# Fitting a nanobody to a bacterial anti-sigma factor antagonist

The nanobody covers a patch of helices and adjoining loops on a bacterial anti-sigma factor antagonist. This surface offers serine and threonine hydroxyls, a tyrosine ring, a positively charged arginine and several nonpolar side chains.

Target sequence: MELRTTLNDTEMTIALSGELNTLTSPKLAAEIAAHIERINSLIMDFKECDYVSSAGIRVLLSTFKTLKKKQGNMQLINIGENFKEVLDATGLDAVFGLI

Starting nanobody: QVQLVESGGGLVQPGGSLRLSCAASGFNLRYFAMNWVRQPPGKGLEWVSGIGENSNATTYADSVEGRFTIIRDNDKKMVYLQMTSLKTEDTAVYYCAKDSFLGQGGGDVEGLEISEGQGTQVTVSS

This is the structural model for those sequences.
């Protein structure tokens, strides 16, 4: 899995390429942790990442809660059909503001 | 509804082997990490092993590493625990568990959706 990070002031964008699963989610968590204290907005781009497992969702949900606690925001964009199916089945699409 | 059904336990002597099975239904197994936990007599639950969405992402408690192997078969909706070199301290009721996103992940029982069934009893005794 590859991550492409762009920082603009306090807004970070991470573009994911590949699968977000148990083996790859630590890399995402570490990238977020390296910047989380100095950002208030995170955009996650899933255009090239359509498989997200429970391990991946844990990182996203933990990050969402951290940003919400400091009154920031997290946005998921370009969500594919497989990832949307998991979000619908778990009810997290409402949590992430996708419906 | 999520259902996890364990089987394959029994009475074995120290040094013996058993293979536990977990039949999973009511969710798409391929998207979830799966785990084994156990409850020794008179004690709380302890985490034993976890396996990620593919068969290459395995983790083990220190007490079982090198002796136990977790295996998954997504097509058959099965998770297994191959146990070898069993010791008396391995005596417990073993439960299958599905990852739920809510805990810290890997290595503990928090954030696991543990089977509501009876589990499967493993007894290691001379």

Nothing here has been measured: all structures and effects on binding are a model's predictions. Numbering is sequential along each chain rather than by an antibody scheme, and residues belong to the nanobody unless marked as the target's. Each design mutates the parent, meaning the best design so far.

## Design 1

Problem: What does Q104D do in CDR3, the third binding loop?

Solution: The calculation disfavors it. Q104 only grazes target R58. An aspartate might pair with that arginine, but the mutant has no reliable bound structure to show this.

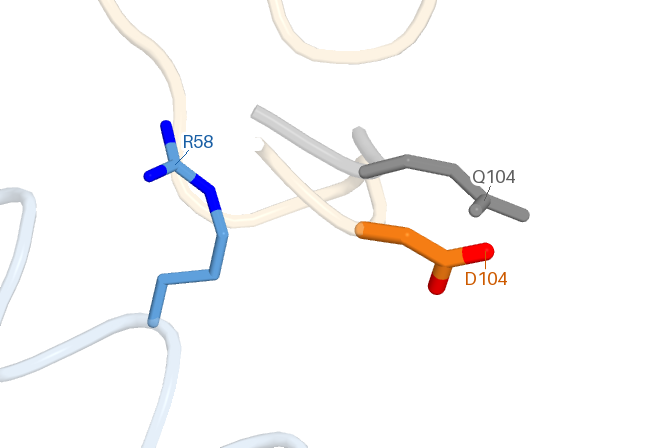
Q104D beside target R58, with the old side chain gray, the new one orange and the target blue. In every panel, a dashed line is a polar contact in that particular model; only those that persist from model to model count as bonds in the text.

## Design 2

Problem: How does F32N in CDR1 fare together with G105D?

Solution: The pair is strongly disfavored by the calculation. In the parent, F32 rests against target S54 and G105 brushes target R58. The mutant cannot be placed with confidence. Losing the ring may cost packing, but either mutation could be responsible.

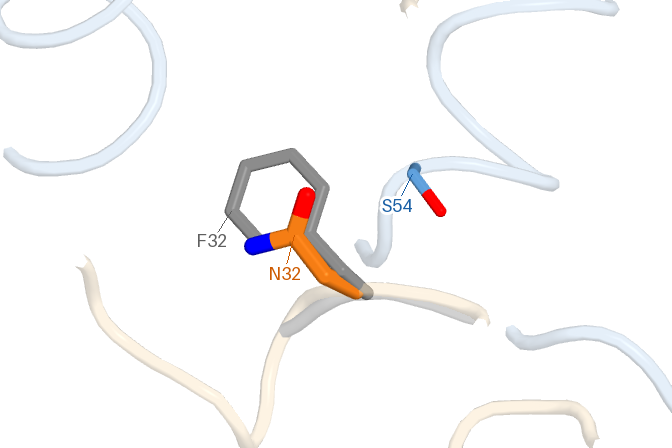
F32N beside target S54.

## Design 3

Problem: What follows from Q104E with G105Y?

Solution: By the model, binding is less likely. Both original residues lie at the fringe of target R58. Adding an acid and an aromatic ring yields no dependable pose, so the contacts leave the cause open.

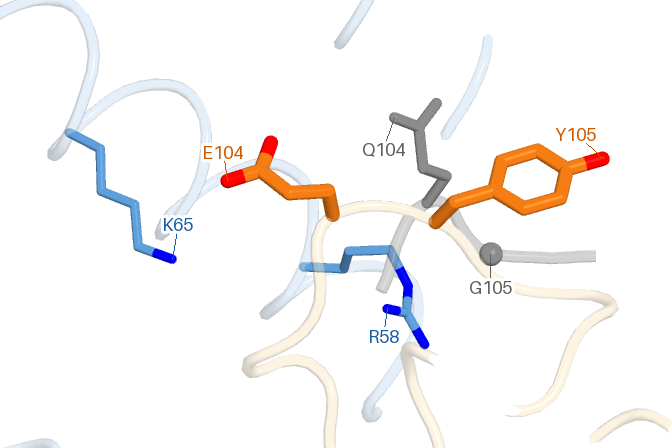
Q104E and G105Y near target R58 and K65.

## Design 4

Problem: How does N54Y in CDR2 compare with the parent?

Solution: It is disfavored by the calculation. N54 just reaches target N21, and the tyrosine's placement is uncertain. A large ring may fit poorly beside this target loop.

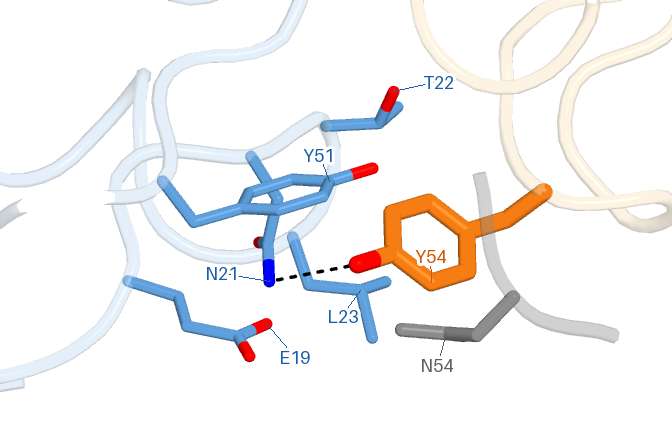
N54Y near target N21, T22 and L23.

## Design 5

Problem: What is the effect of Y31I in CDR1?

Solution: The model makes binding far less likely. Y31 lies against target Y51 and V86, while its backbone hydrogen-bonds to that of target S54. Isoleucine gives no convincing pose, suggesting that a branched nonpolar group cannot stand in for the flat ring.

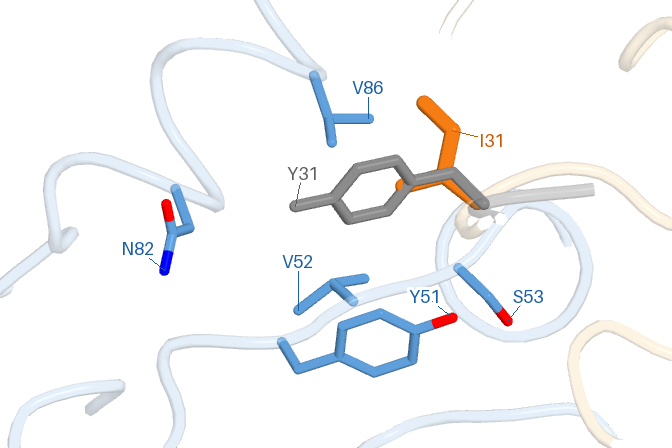
Y31I near target Y51 and V86.

## Design 6

Problem: What about a polar residue there, Y31N?

Solution: The calculation disfavors this too. No clear pose emerges, and asparagine is probably too small to span target Y51 and V86 as tyrosine does.

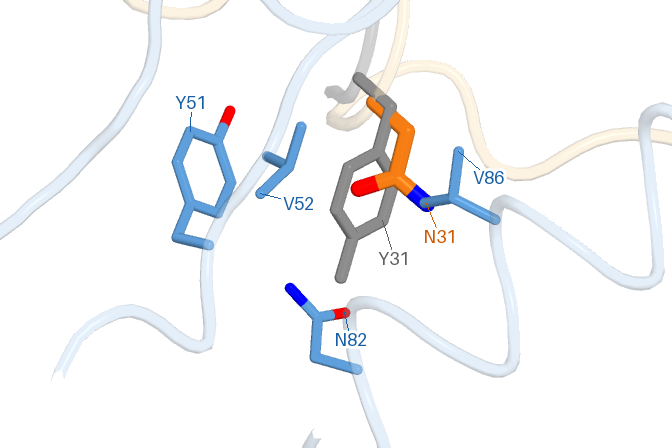
Y31N near target Y51, N82 and V86.

## Design 7

Problem: What happens when E53D and D99S come together?

Solution: Binding becomes much less likely, by the model. E53 hydrogen-bonds to target T22 and S53, while D99 hydrogen-bonds to target S54 and forms a salt bridge with target R58. The mutant's contacts are unresolved. Only D99S removes a charge, which makes it a suspect, though neither mutation is isolated.

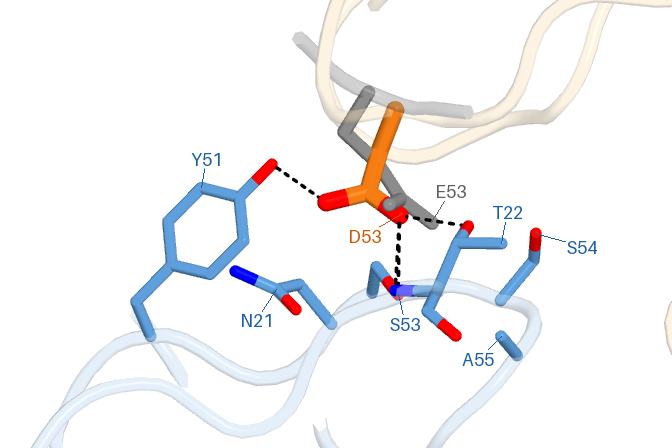
E53D near target N21, T22 and S53.

## Design 8

Problem: How does D99Q fare alone?

Solution: It is heavily disfavored by the calculation, with no trustworthy pose. Glutamine can hydrogen-bond, but it is longer and neutral, so losing the salt bridge to target R58 is a likely cause.

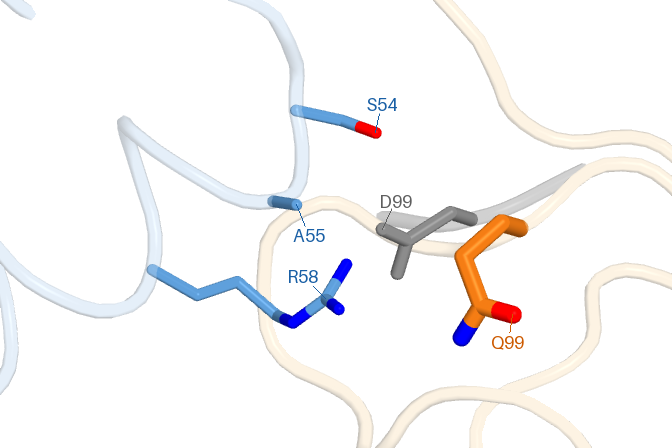
D99Q near target S54 and R58.

## Design 9

Problem: What does reversing the charge with D99R do?

Solution: By the model, this design is far less likely to bind. It finds no settled position, plausibly because a positive charge now faces target R58. The starting nanobody remains the parent.

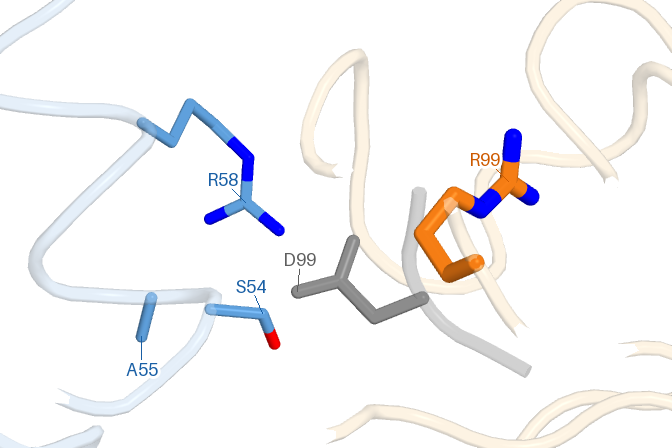
D99R near target S54 and R58.

## Design 10

Problem: How do L102Y and G106P in CDR3 change the prediction?

Solution: The calculation favors them, and both pass into the parent. Where L102 only skims target L61, the larger Y102 packs against it. Position 106 makes no lasting target contact before or after, although proline may stiffen the loop. Either change could supply the gain.

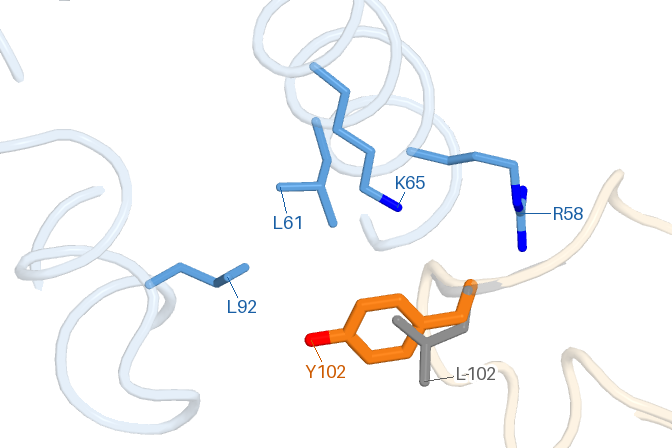
L102Y near target R58, L61 and L92.

## Design 11

Problem: On this parent, what does Y31R do?

Solution: It is sharply disfavored by the calculation, and its pose is uncertain. A flexible, charged chain presumably replaces the ring poorly against target Y51 and V86. Nonpolar, polar and charged substitutes have now all fallen short of tyrosine.

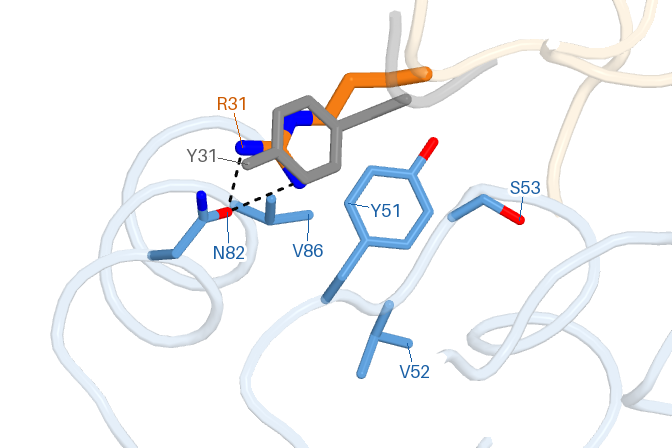
Y31R near target Y51 and V86.

## Design 12

Problem: What is the result of F101G in CDR3?

Solution: The model finds binding far more likely, and this becomes the parent. F101 packs against target S54, I57, T90 and L92, whereas glycine makes only glancing contacts. Its neighbors gain, however: F32 meets target T90, and Y102 packs against target L92 while its backbone hydrogen-bonds to target R58. Removing the ring probably lets the surrounding residues settle closer, so even a well-packed side chain can be an obstacle.

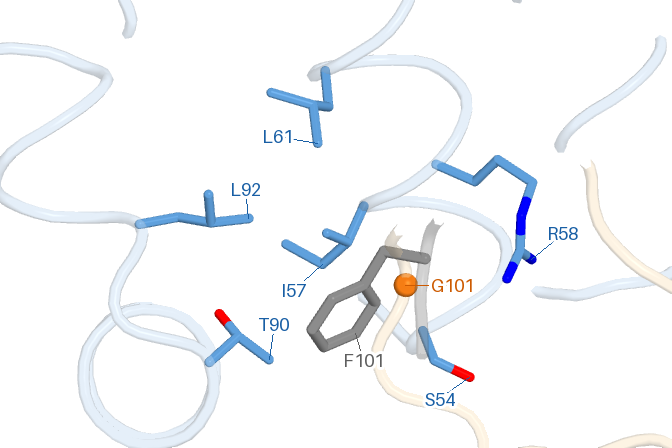
F101G near target I57, T90 and L92.

## Design 13

Problem: How does CDR2 respond to G52N with E53H?

Solution: The calculation strongly disfavors the pair, and no reliable pose results. Histidine may fail to reproduce the acid's hydrogen bonds to target T22 and S53. Alternatively, asparagine may crowd the spot where G52 grazes target T22.

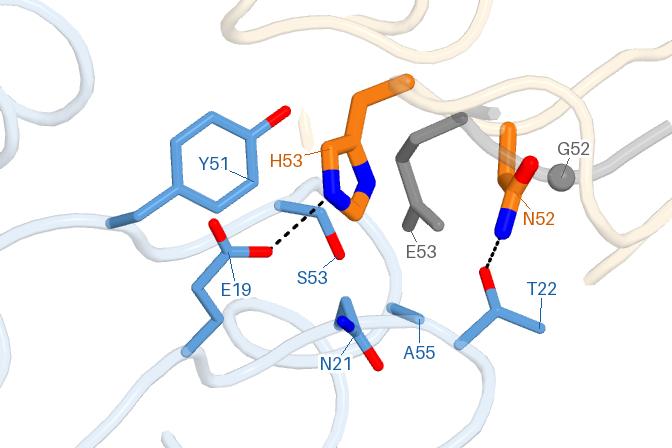
G52N and E53H near target N21, T22 and S53.

## Design 14

Problem: What does S100N do in CDR3?

Solution: Binding is more likely by the model, so the mutation is kept. Serine scarcely reaches target S54 and T90, while the longer asparagine packs against target T90. D99 now hydrogen-bonds to target S54 through its backbone instead of its side chain, and both D99 and F32 stop packing against that serine. The new arrangement apparently outweighs these losses.

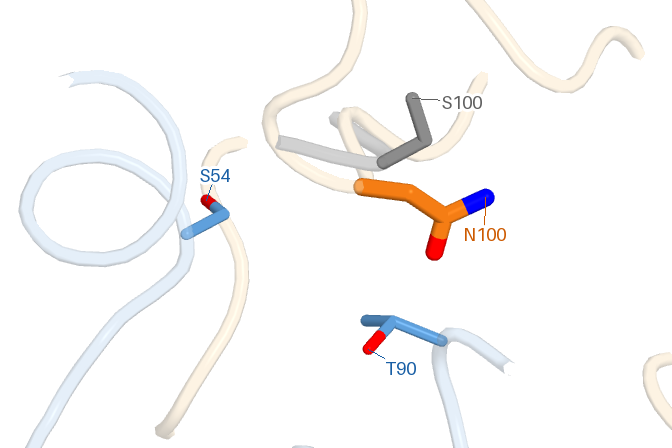
S100N near target S54 and T90.

## Design 15

Problem: What comes of combining N28P in CDR1 with E53D?

Solution: The pair is favored by the calculation and carried forward. P28 rests against target E85, which N28 only brushed. The shorter D53 gives up packing against target T22, but keeps the hydrogen bonds to target T22 and S53 and adds one to target Y51.

Elsewhere, F32 gains contact with target A89, N54 meets target L23, and K98 hydrogen-bonds to the backbone of target A89. Neither mutation earns sole credit, but aspartate's acceptance here points further toward D99S as the trouble in Design 7.

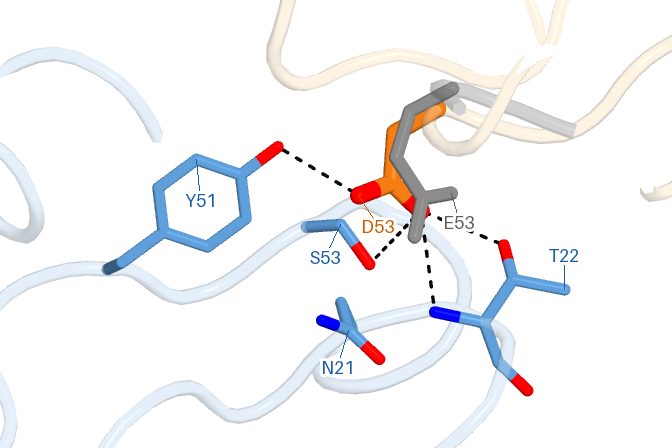
E53D near target T22, Y51 and S53.

## Design 16

Problem: How does G101E compare with the parent?

Solution: By the model, it is much less likely to bind. Glutamate packs against target I57, T90 and L92, a largely nonpolar setting for a charge. Some contacts appear elsewhere, including P28 against target A89. However, K98 and D99 lose their hydrogen bonds to target A89 and S54, respectively, and N100 loses its packing against target T90. The side chain seems to displace its neighbors.

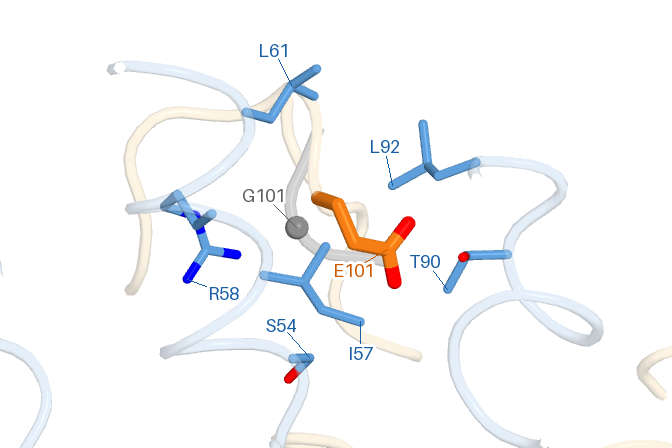
G101E near target I57, T90 and L92.

## Design 17

Problem: What about the opposite charge, G101R?

Solution: This is also strongly disfavored by the calculation. Arginine merely grazes target R58. F32 regains contact with target S54, but D99 loses its backbone hydrogen bond there, and target T90 loses both N100's packing and Y102's hydrogen bond. Since glycine beats an aromatic, an acid and a base, bulk is the likely common problem.

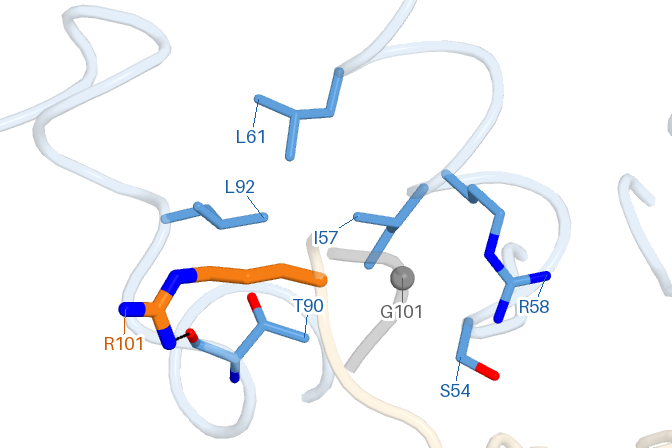
G101R near target S54, R58 and T90.

## What the target wants from a binder

Design 15 is the best overall, carrying N28P, E53D, S100N, F101G, L102Y and G106P. By the model, it is far more likely to bind than the start, and its interface is predicted with confidence.

Final nanobody: QVQLVESGGGLVQPGGSLRLSCAASGFPLRYFAMNWVRQPPGKGLEWVSGIGDNSNATTYADSVEGRFTIIRDNDKKMVYLQMTSLKTEDTAVYYCAKDNGYGQGPGDVEGLEISEGQGTQVTVSS

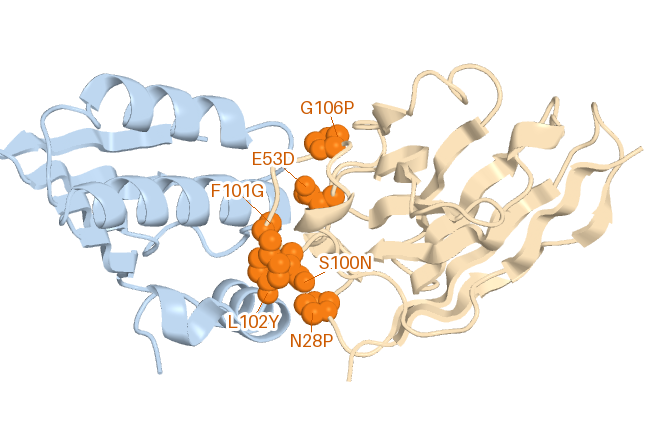
The final complex, with the target pale blue, the nanobody pale orange and the mutated side chains as orange spheres.

The predictions favor a tyrosine at 31 against target Y51 and V86, an acid at 53 hydrogen-bonding to target T22 and S53, and an aspartate at 99 paired with target R58. Backbone hydrogen bonds tie Y31, A33 and D99 to target S54, and G103 to target R58.

They also favor glycine at 101, apparently leaving room for F32 and N100 to pack against target T90 and for the Y102 ring to reach target L92. Proline at 28 adds contact with target E85, though it is tested only in a pair.

The calculation argues against bulk at 101, replacing the ring at 31, and removing or reversing the charge at 99. It also disfavors tyrosine at 54 and every design tried with an acid at 104 or 105, so proximity to target R58 is not reason enough to add a negative charge.